Substitutions in a minibinder against cytochrome c

The target was cytochrome c from Campylobacterota, possibly a single domain of it.

Target sequence: MKKVFNITISTLLGLTLITTTLSADVTKGKKIYNQKLKAKCGISGKNFAIKHSQDEWEEIYDSGKLNDEIKKICHGSSIDEKSLPHIYDFAYENANDS

Starting binder sequence: NNDDDSEDSEEERRRIKQRIIKKVMAVFDRIIARLVVRALAEAIKQGASDEEVEMIYKILMKQVKQQRHLFKTELRRLLD

A model of the two together, with the target as the first chain:
């Protein structure tokens, strides 16, 4: 177990040196969901996010289909283009395999 | 300068952005893969069991996915 911890810690330090200046503001996406989608969807943000895995959410977003998926989950409701990246960040961080 | 010309220019810019993102992420993924392989190889050299190697891999890949997401998100933002 000590060997596992040492190797894991060293690799995590290397990864964090690459990305230490970056952070996602997942709370902005949660706020937007609660303000603009929760009532229309009829489900919590957590229950919305667990509909897909991280890989599935990324594919949906990269293919430009996130609003189509929101309409599917939320009974025809959609959201403005400026909010989509924040909803994506929130869904990705709270996906069923996160 | 009509709506059709503006839409064609915007579509071309979007295609260029996606191409840049894809190429940068390919480099990022290659760097990360080398780090993960090095960590697994070091674990094996130090006598880690198959179960320990799999545990290291799972922990690392979870962190890699998080860091990759943060990097890609910032890359998209910078190219907007």
């Amino acid at each position: 177990m000590k060997k596992v911890f040492n190797i894991t810690i060293s690799t995590l330090l290397g990864l964090t040196l690459i990305t230490t200046t970056l952070s996602a503001d997942v709370t902005k996406g949660k706020k937007i969901y609660n303000q603009k989608l929760k009532a229309k969807c009829g489900i919590s943000g957590k229950n919305f996010a667990i509909k897909h895995s991280q890989d599935e959410w990324e594919e949906i977003y990269d293919s430009g289909k996130l609003n189509d998926e929101i309409k599917k989950i939320c009974h025809g409701s959609s959201i403005d283009e400026k909010s989509l990246p924040h909803i994506y960040d929130f869904a990705y961080e709270n996906a069923n395999d996160s | 300068n009509n709506d059709d010309d503006s839409e064609d220019s915007e579509e071309e810019r979007r295609r260029i952005k996606q191409r840049i993102i894809k190429k940068v992420m390919a480099v990022f993924d290659r760097i990360i893969a080398r780090l993960v392989v090095r960590a697994l190889a070091e674990a094996i050299k130090q006598g880690a069991s198959d179960e320990e190697v799999e545990m290291i891999y799972k922990i690392l890949m979870k962190q890699v996915k998080q860091q990759r997401h943060l990097f890609k998100t910032e890359l998209r933002r910078l190219l907007d």

All structures and effects on binding described here came from computational prediction, not from laboratory measurement.

The first variant carried the binder substitutions L35E/E42Q/T73M, and its predicted effect was positive. On the second helix, T73 had only grazed target D89, whereas M73 packed against target P85 and Y88. On the first helix, Q42 kept the contact with target I7, and E35 lost the leucine's faint contact with target T11 and L15. Binder K65 also lost its salt bridge to target D97. Methionine's reach toward the proline and aromatic ring seemed the likeliest benefit, though it was not isolated. This variant became the template.

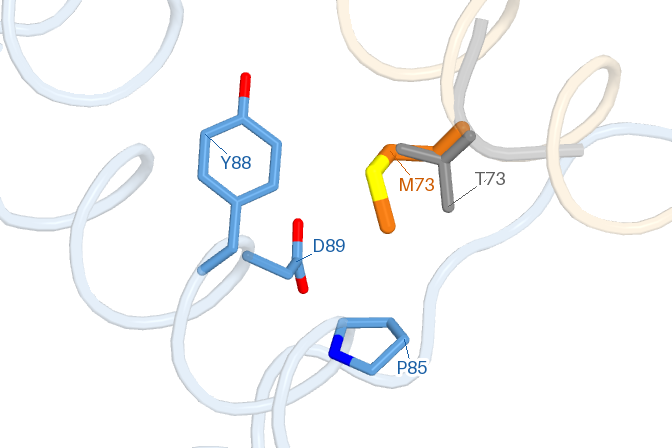
T73M beside target P85, Y88 and D89, with the old side chain gray, the new one orange and target residues blue. Dashes in these pictures mark polar contacts in a single prediction; the text follows the consensus of the predictions, so the two can differ.

With H69F/F71L/R76M, computed binding went down sharply. In the template, H69 lay against target Y88 and Y92 and hydrogen-bonded to target D89, F71 touched target L22, and R76 rested on target Y61 while pairing with target D62. The variant could not be placed reliably, so its contacts were unknown. Phenylalanine's inability to form the histidine's hydrogen bond was one possible cause. The template was kept.

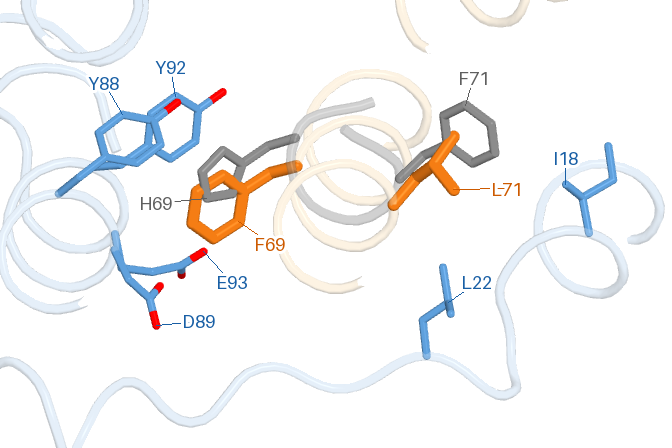
H69F/F71L with target I18, L22, Y88, D89, Y92 and E93.

R68S/M73S was predicted to bind worse and was dropped. No trustworthy arrangement of the complex emerged. Serine was probably too short to replace either R68, which formed a salt bridge with target E58, or M73, which covered target P85 and Y88.

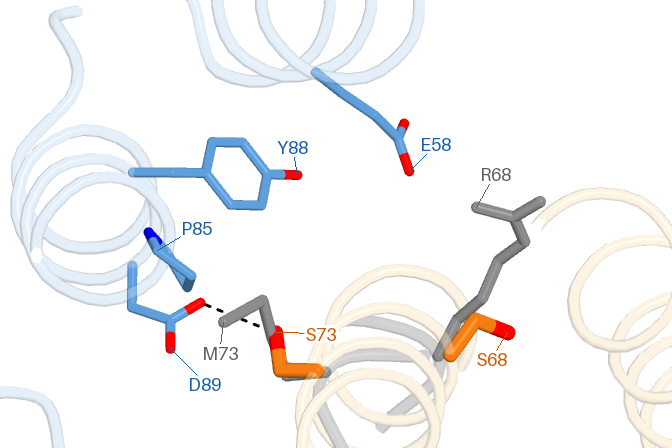
R68S/M73S with target E58, P85, Y88 and D89.

A48M/K62R/E74D left computed binding about level, and the template stood. In the binder's loop, M48 gained packing against target K3 and V4, while R62 lost a marginal contact with target S98. D74 stayed on target L22 and added a hydrogen bond to its backbone. Binder M55 and I56 gained packing near the target's N-terminus, but binder Q67 lost its hydrogen bond to target T19. The added contacts brought no net benefit.

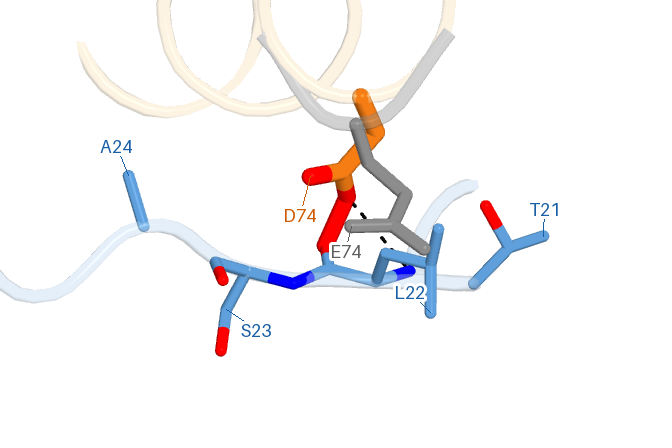
E74D with target T21, L22, S23 and A24.

Q66K/K72V had a strongly negative predicted effect and was discarded. Q66 had hydrogen-bonded to target E93, and K72 had formed salt bridges with target E58 and D62. The variant's position on the target was too uncertain to read. Putting a short, uncharged valine opposite those carboxylates was a plausible cause, although Q66K could have contributed.

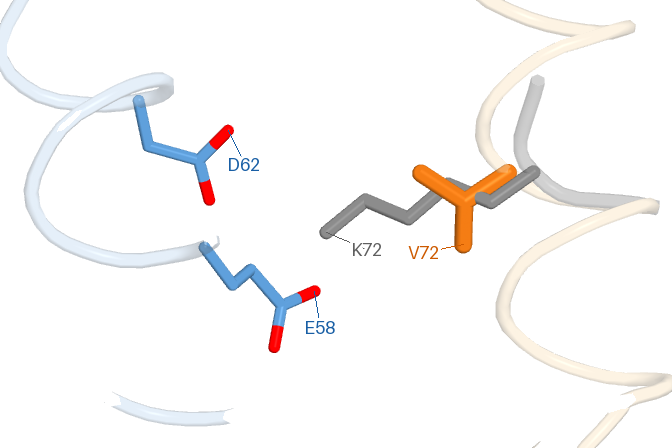
K72V with target E58 and D62.

Computed binding went up with A43P/L60Y, which became the template. L60 had packed against target T11, and the larger Y60 reached target L12 as well. P43 lost the alanine's slight contact with target I7. Elsewhere, binder I32 left target L15, and binder Q67 lost its hydrogen bond to target T19. The broader ring may have helped, or the proline may have altered the first helix, but the contacts did not settle which.

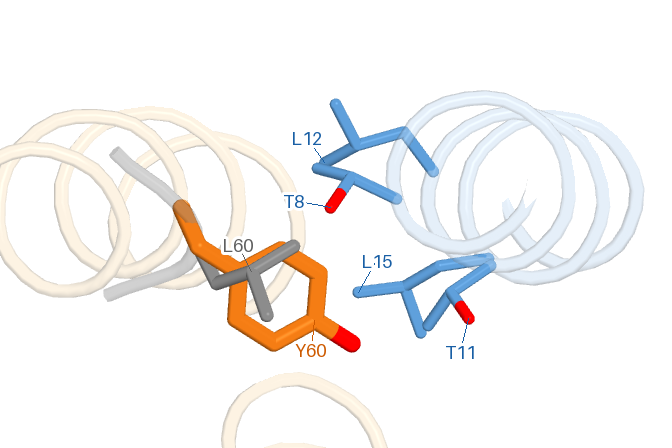
L60Y with target T8, T11, L12 and L15.

The variant Q18M/E74Q was predicted to bind better and was carried forward. Q18 had made no lasting contact, while M18 lay against target D62, bringing this part of the first helix into the interface. Q74 rested on target L22 as the glutamate had. Either the added packing or the removal of a charge beside a leucine could have accounted for the gain.

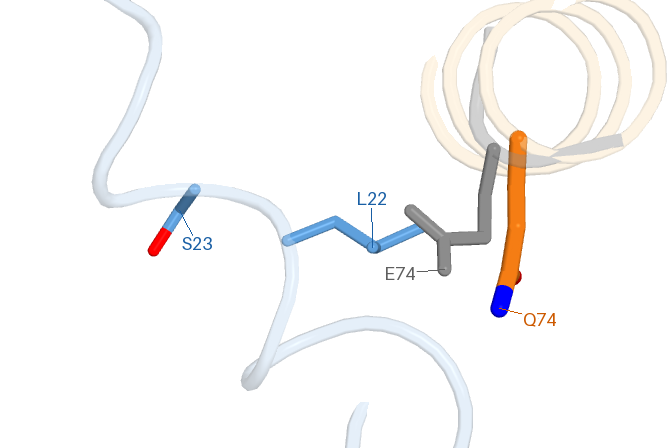
E74Q with target L22 and S23.

For L70K/R76I the predicted effect was positive, and both substitutions entered the template. Binder position 70 moved from target L22 to target T19. I76 gave up the arginine's salt bridge to target D62 but kept target Y61 and added target P85, suggesting that a compact hydrophobic side chain suited these rings. Binder R14 gained a salt bridge to target E81, binder M18 reached target Y61, and binder H69 reached target E93, which lost its hydrogen bond from binder Q66. The benefit may have been spread across these changes.

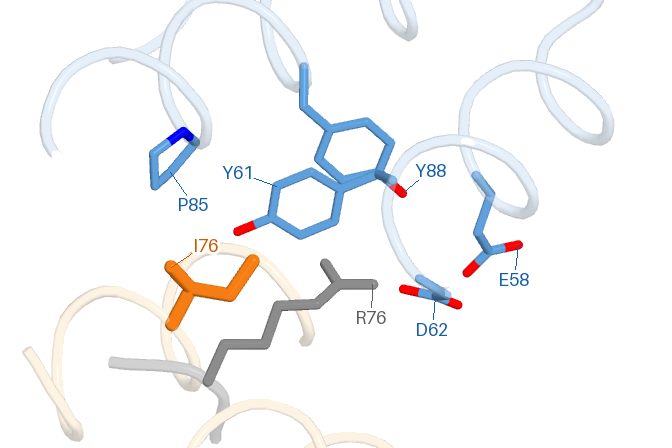
R76I with target E58, Y61, D62, P85 and Y88.

F28Y/I31R/I44K made little difference to computed binding and was not adopted. Y28 brushed target L15 as the phenylalanine had, R31 came just within reach of target G14, and position 44 stayed clear of the target. Binder K65 added packing against target Q54. These first-helix positions seemed too peripheral to matter much.

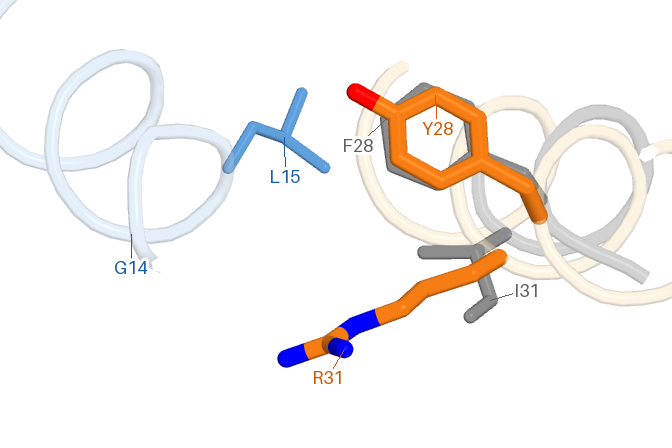
F28Y/I31R with target G14 and L15.

The predicted effect of F28Y/M55E was neutral, leaving the template in place. The ring at position 28 traded a glancing contact with target L15 for one with target T16, and neither methionine nor glutamate at 55 held on to the target. Binder Y60 picked up target F5 without evident benefit.

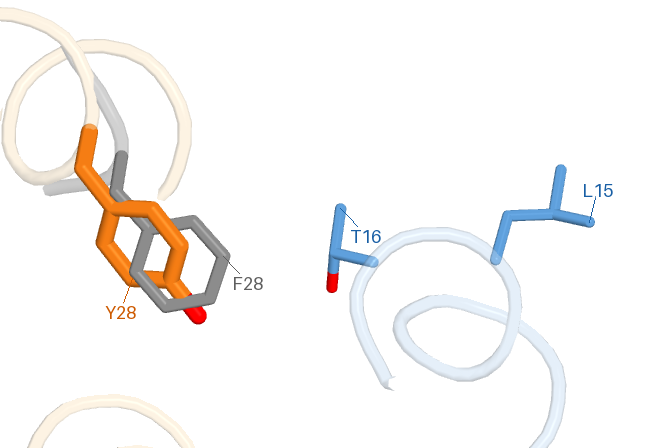
F28Y with target L15 and T16.

F28Y/Q67F was predicted to bind about as well as the template, which was retained. Y28 lost the light touch on target L15. Q67 had packed against target L12 and T16, and F67 found no stable partner despite being more hydrophobic. The glutamine's packing therefore appeared dispensable in this setting.

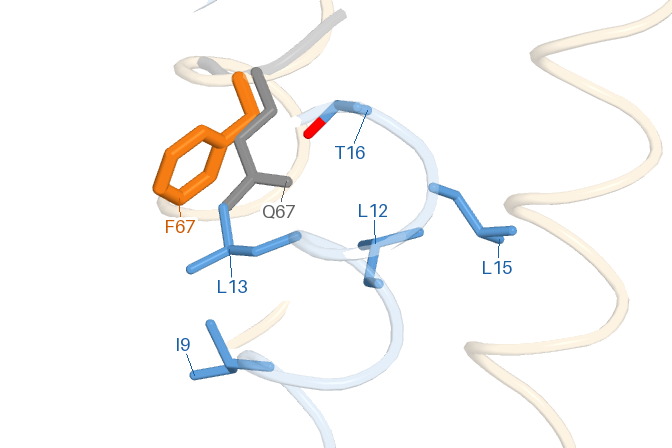
Q67F with target I9, L12, L13, L15 and T16.

K72H/I76Q sent computed binding far down and was rejected. K72 had paired with target E58 and D62 and hydrogen-bonded to target Y88, whereas H72 merely leaned on that tyrosine. Q76 kept the isoleucine's contact with target Y61 but lost target P85. Histidine, shorter and mostly uncharged, was probably a poor partner for the acidic patch. Together with the earlier variant containing K72V, this pointed to the lysine, although it was never changed alone.

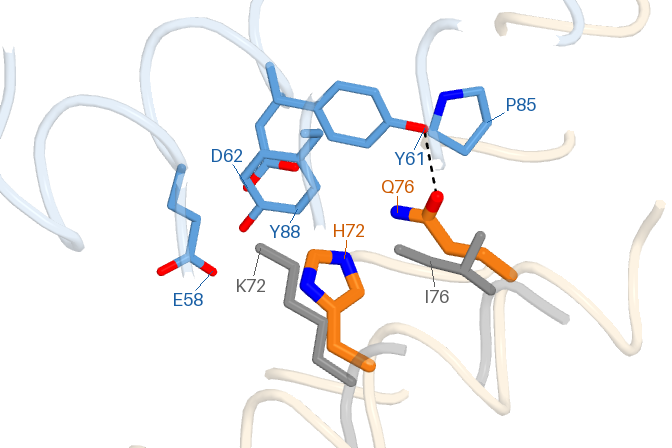
K72H/I76Q with target E58, Y61, D62, P85 and Y88.

Computed binding held steady with R14K/A39L, so the template did not change. K14 preserved the salt bridge to target E81 without the arginine's packing, suggesting that either positive side chain could serve. L39 packed against target F5 and T8, where alanine had only skimmed the latter, yet this brought no overall gain.

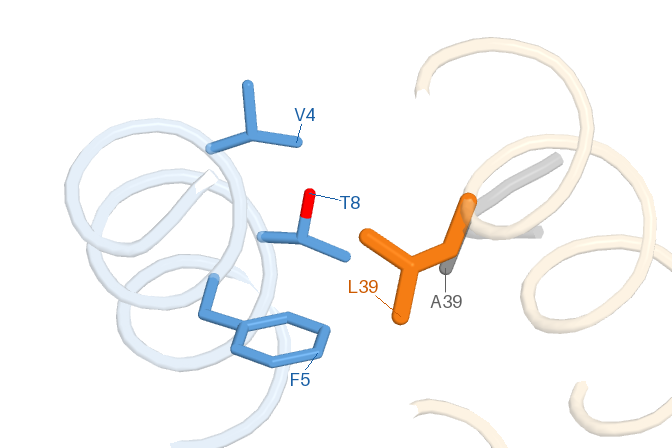
A39L with target V4, F5 and T8.

Q67G/H69Q had a negative predicted effect and was set aside. G67 lost the packing against target L12 and T16 and scarcely reached target T19. Q69 kept the histidine's contacts with target Y88, D89 and Y92 and added a hydrogen bond to target Y88, but lost target E93. Binder Q46 and K72 gained packing against target V4 and Y88, respectively. Since F67 had shed the same packing without cost, glycine's tendency to loosen a helix or the loss of the histidine ring seemed the better explanation.

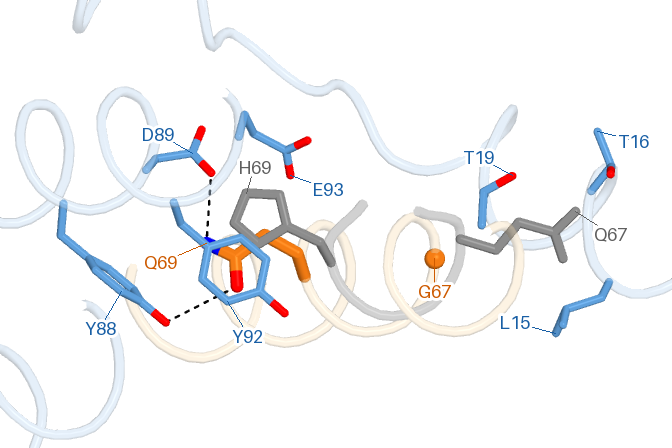
Q67G/H69Q with target T16, T19, Y88, D89, Y92 and E93.

With E11N/Q63I, predicted binding was essentially unchanged, and neither substitution was kept. Binder position 11 had no persistent contact before or after. I63 turned a faint contact with target L12 into proper packing, and binder P43 reached target V4. Again, more contact with the target's hydrophobic N-terminal helix gave no net advantage.

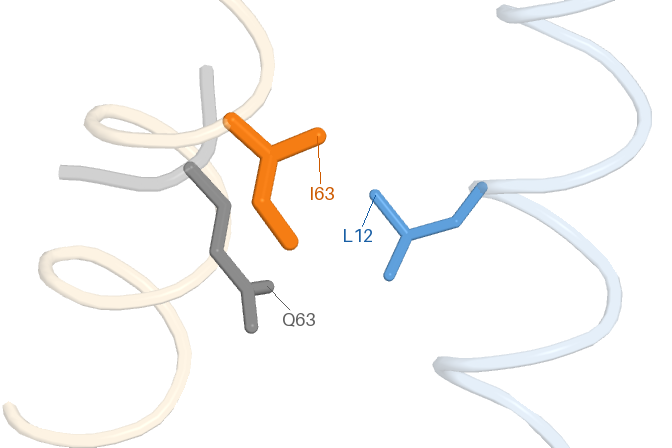
Q63I with target L12.

E11D/R68A/F71L was predicted to bind worse, and the template remained. D11 stayed off the interface. A68 lost the salt bridge to target E58, and L71 lost the phenylalanine's packing against target I18. Binder R14 also lost its salt bridge to target E81, while binder K65 gained contact with target Q54. The missing charge at 68 and the smaller side chain at 71 were both plausible causes, consistent with earlier variants at those positions.

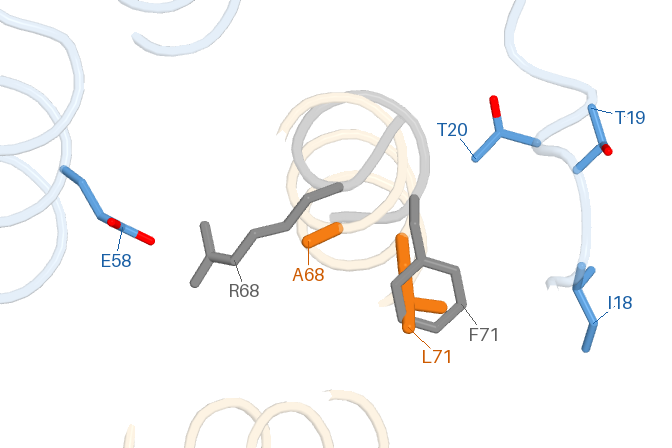
R68A/F71L with target I18, T19, T20 and E58.

Computed binding went down for A39Q/P43V/F71Q, which was not carried forward. Q39 lost the alanine's marginal contact with target T8, and V43, like the proline, made no consistent contact. Q71 only grazed target I18, where F71 had packed. A polar amide was probably a poor replacement for a ring beside isoleucine, though effects on the first helix could not be excluded.

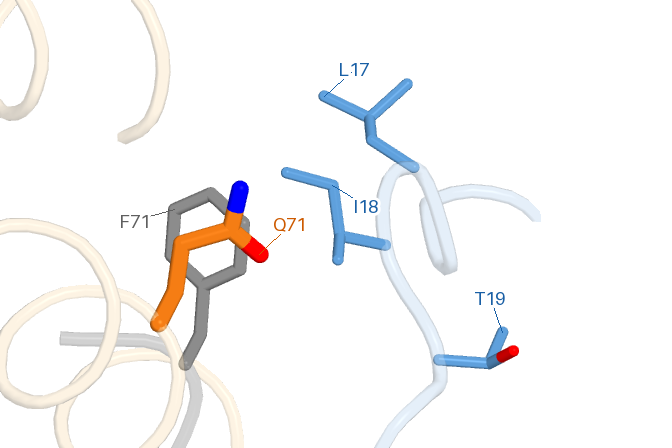
F71Q with target L17, I18 and T19.

R14H/Y60L had no appreciable predicted effect, and the template was kept. H14 exchanged the salt bridge to target E81 for hydrogen bonds to the backbone of target Y61 and D62, and packed against that tyrosine. Binder M18 left target Y61, binder I76 gained target Y88, and binder E10 came close to the like-charged target E81. L60 touched target T8 and L12 just as Y60 had, which cautioned against crediting the earlier A43P/L60Y gain to tyrosine alone.

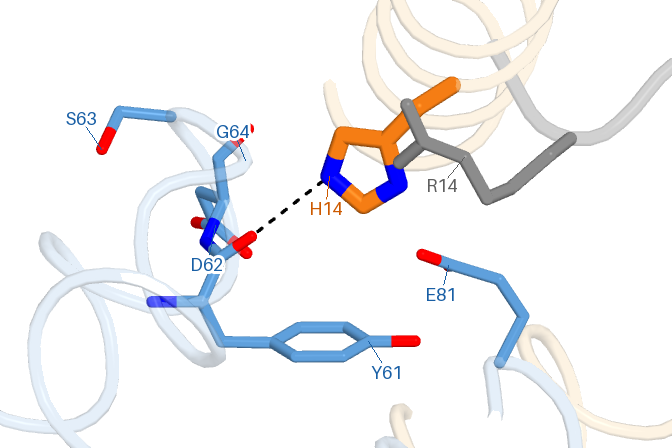
R14H with target Y61, D62, S63, G64 and E81.

The best design was the template established by L70K/R76I, carrying Q18M/L35E/E42Q/A43P/L60Y/L70K/T73M/E74Q/R76I in all. It was predicted to bind far better than the starting binder, and its interface was modelled with confidence.

Final binder sequence: NNDDDSEDSEEERRRIKMRIIKKVMAVFDRIIAREVVRALAQPIKQGASDEEVEMIYKIYMKQVKQQRHKFKMQLIRLLD

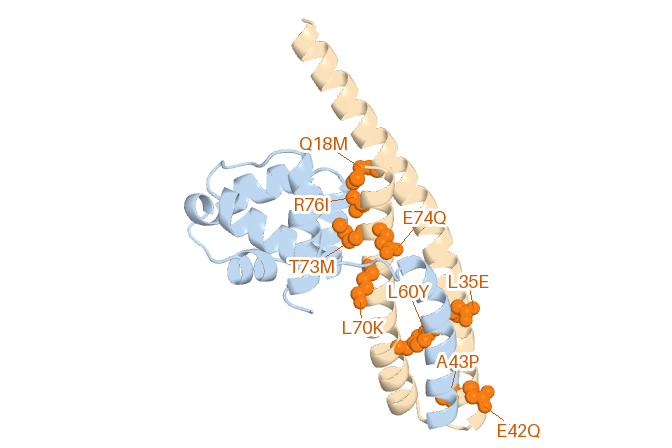
The final complex, with the target pale blue, the binder pale orange and side chains that differ from the start shown as orange spheres.

Overall, the predictions favored a binder whose second helix met the target's acidic residues with positive charges and its neighboring rings with hydrophobic packing. Because substitutions always came in groups, the preferences at single positions remained inferences. Long basic side chains suited binder positions 65, 68 and 72, with K65 facing target D55, R68 facing target E58, and K72 between target E58 and D62. Binder H69 combined packing against target Y88 and Y92 with a hydrogen bond to target D89. Nonpolar M73 and I76 covered target Y61, P85 and Y88, and aromatic F71 met target I18. From the first helix, M18 and R14 extended the interface to target Y61, D62 and E81, with lysine or histidine also tolerated at 14.

The predictions disfavored variants that removed the charge at binder position 68 or especially 72, replaced H69 or F71, put serine at 73 or glutamine at 76, or introduced glycine at 67. They were largely indifferent to extra hydrophobic bulk at binder positions 39, 48 and 63, facing the target's N-terminal helix, and favored above all keeping the charged and nonpolar residues from 68 to 76 matched to their partners.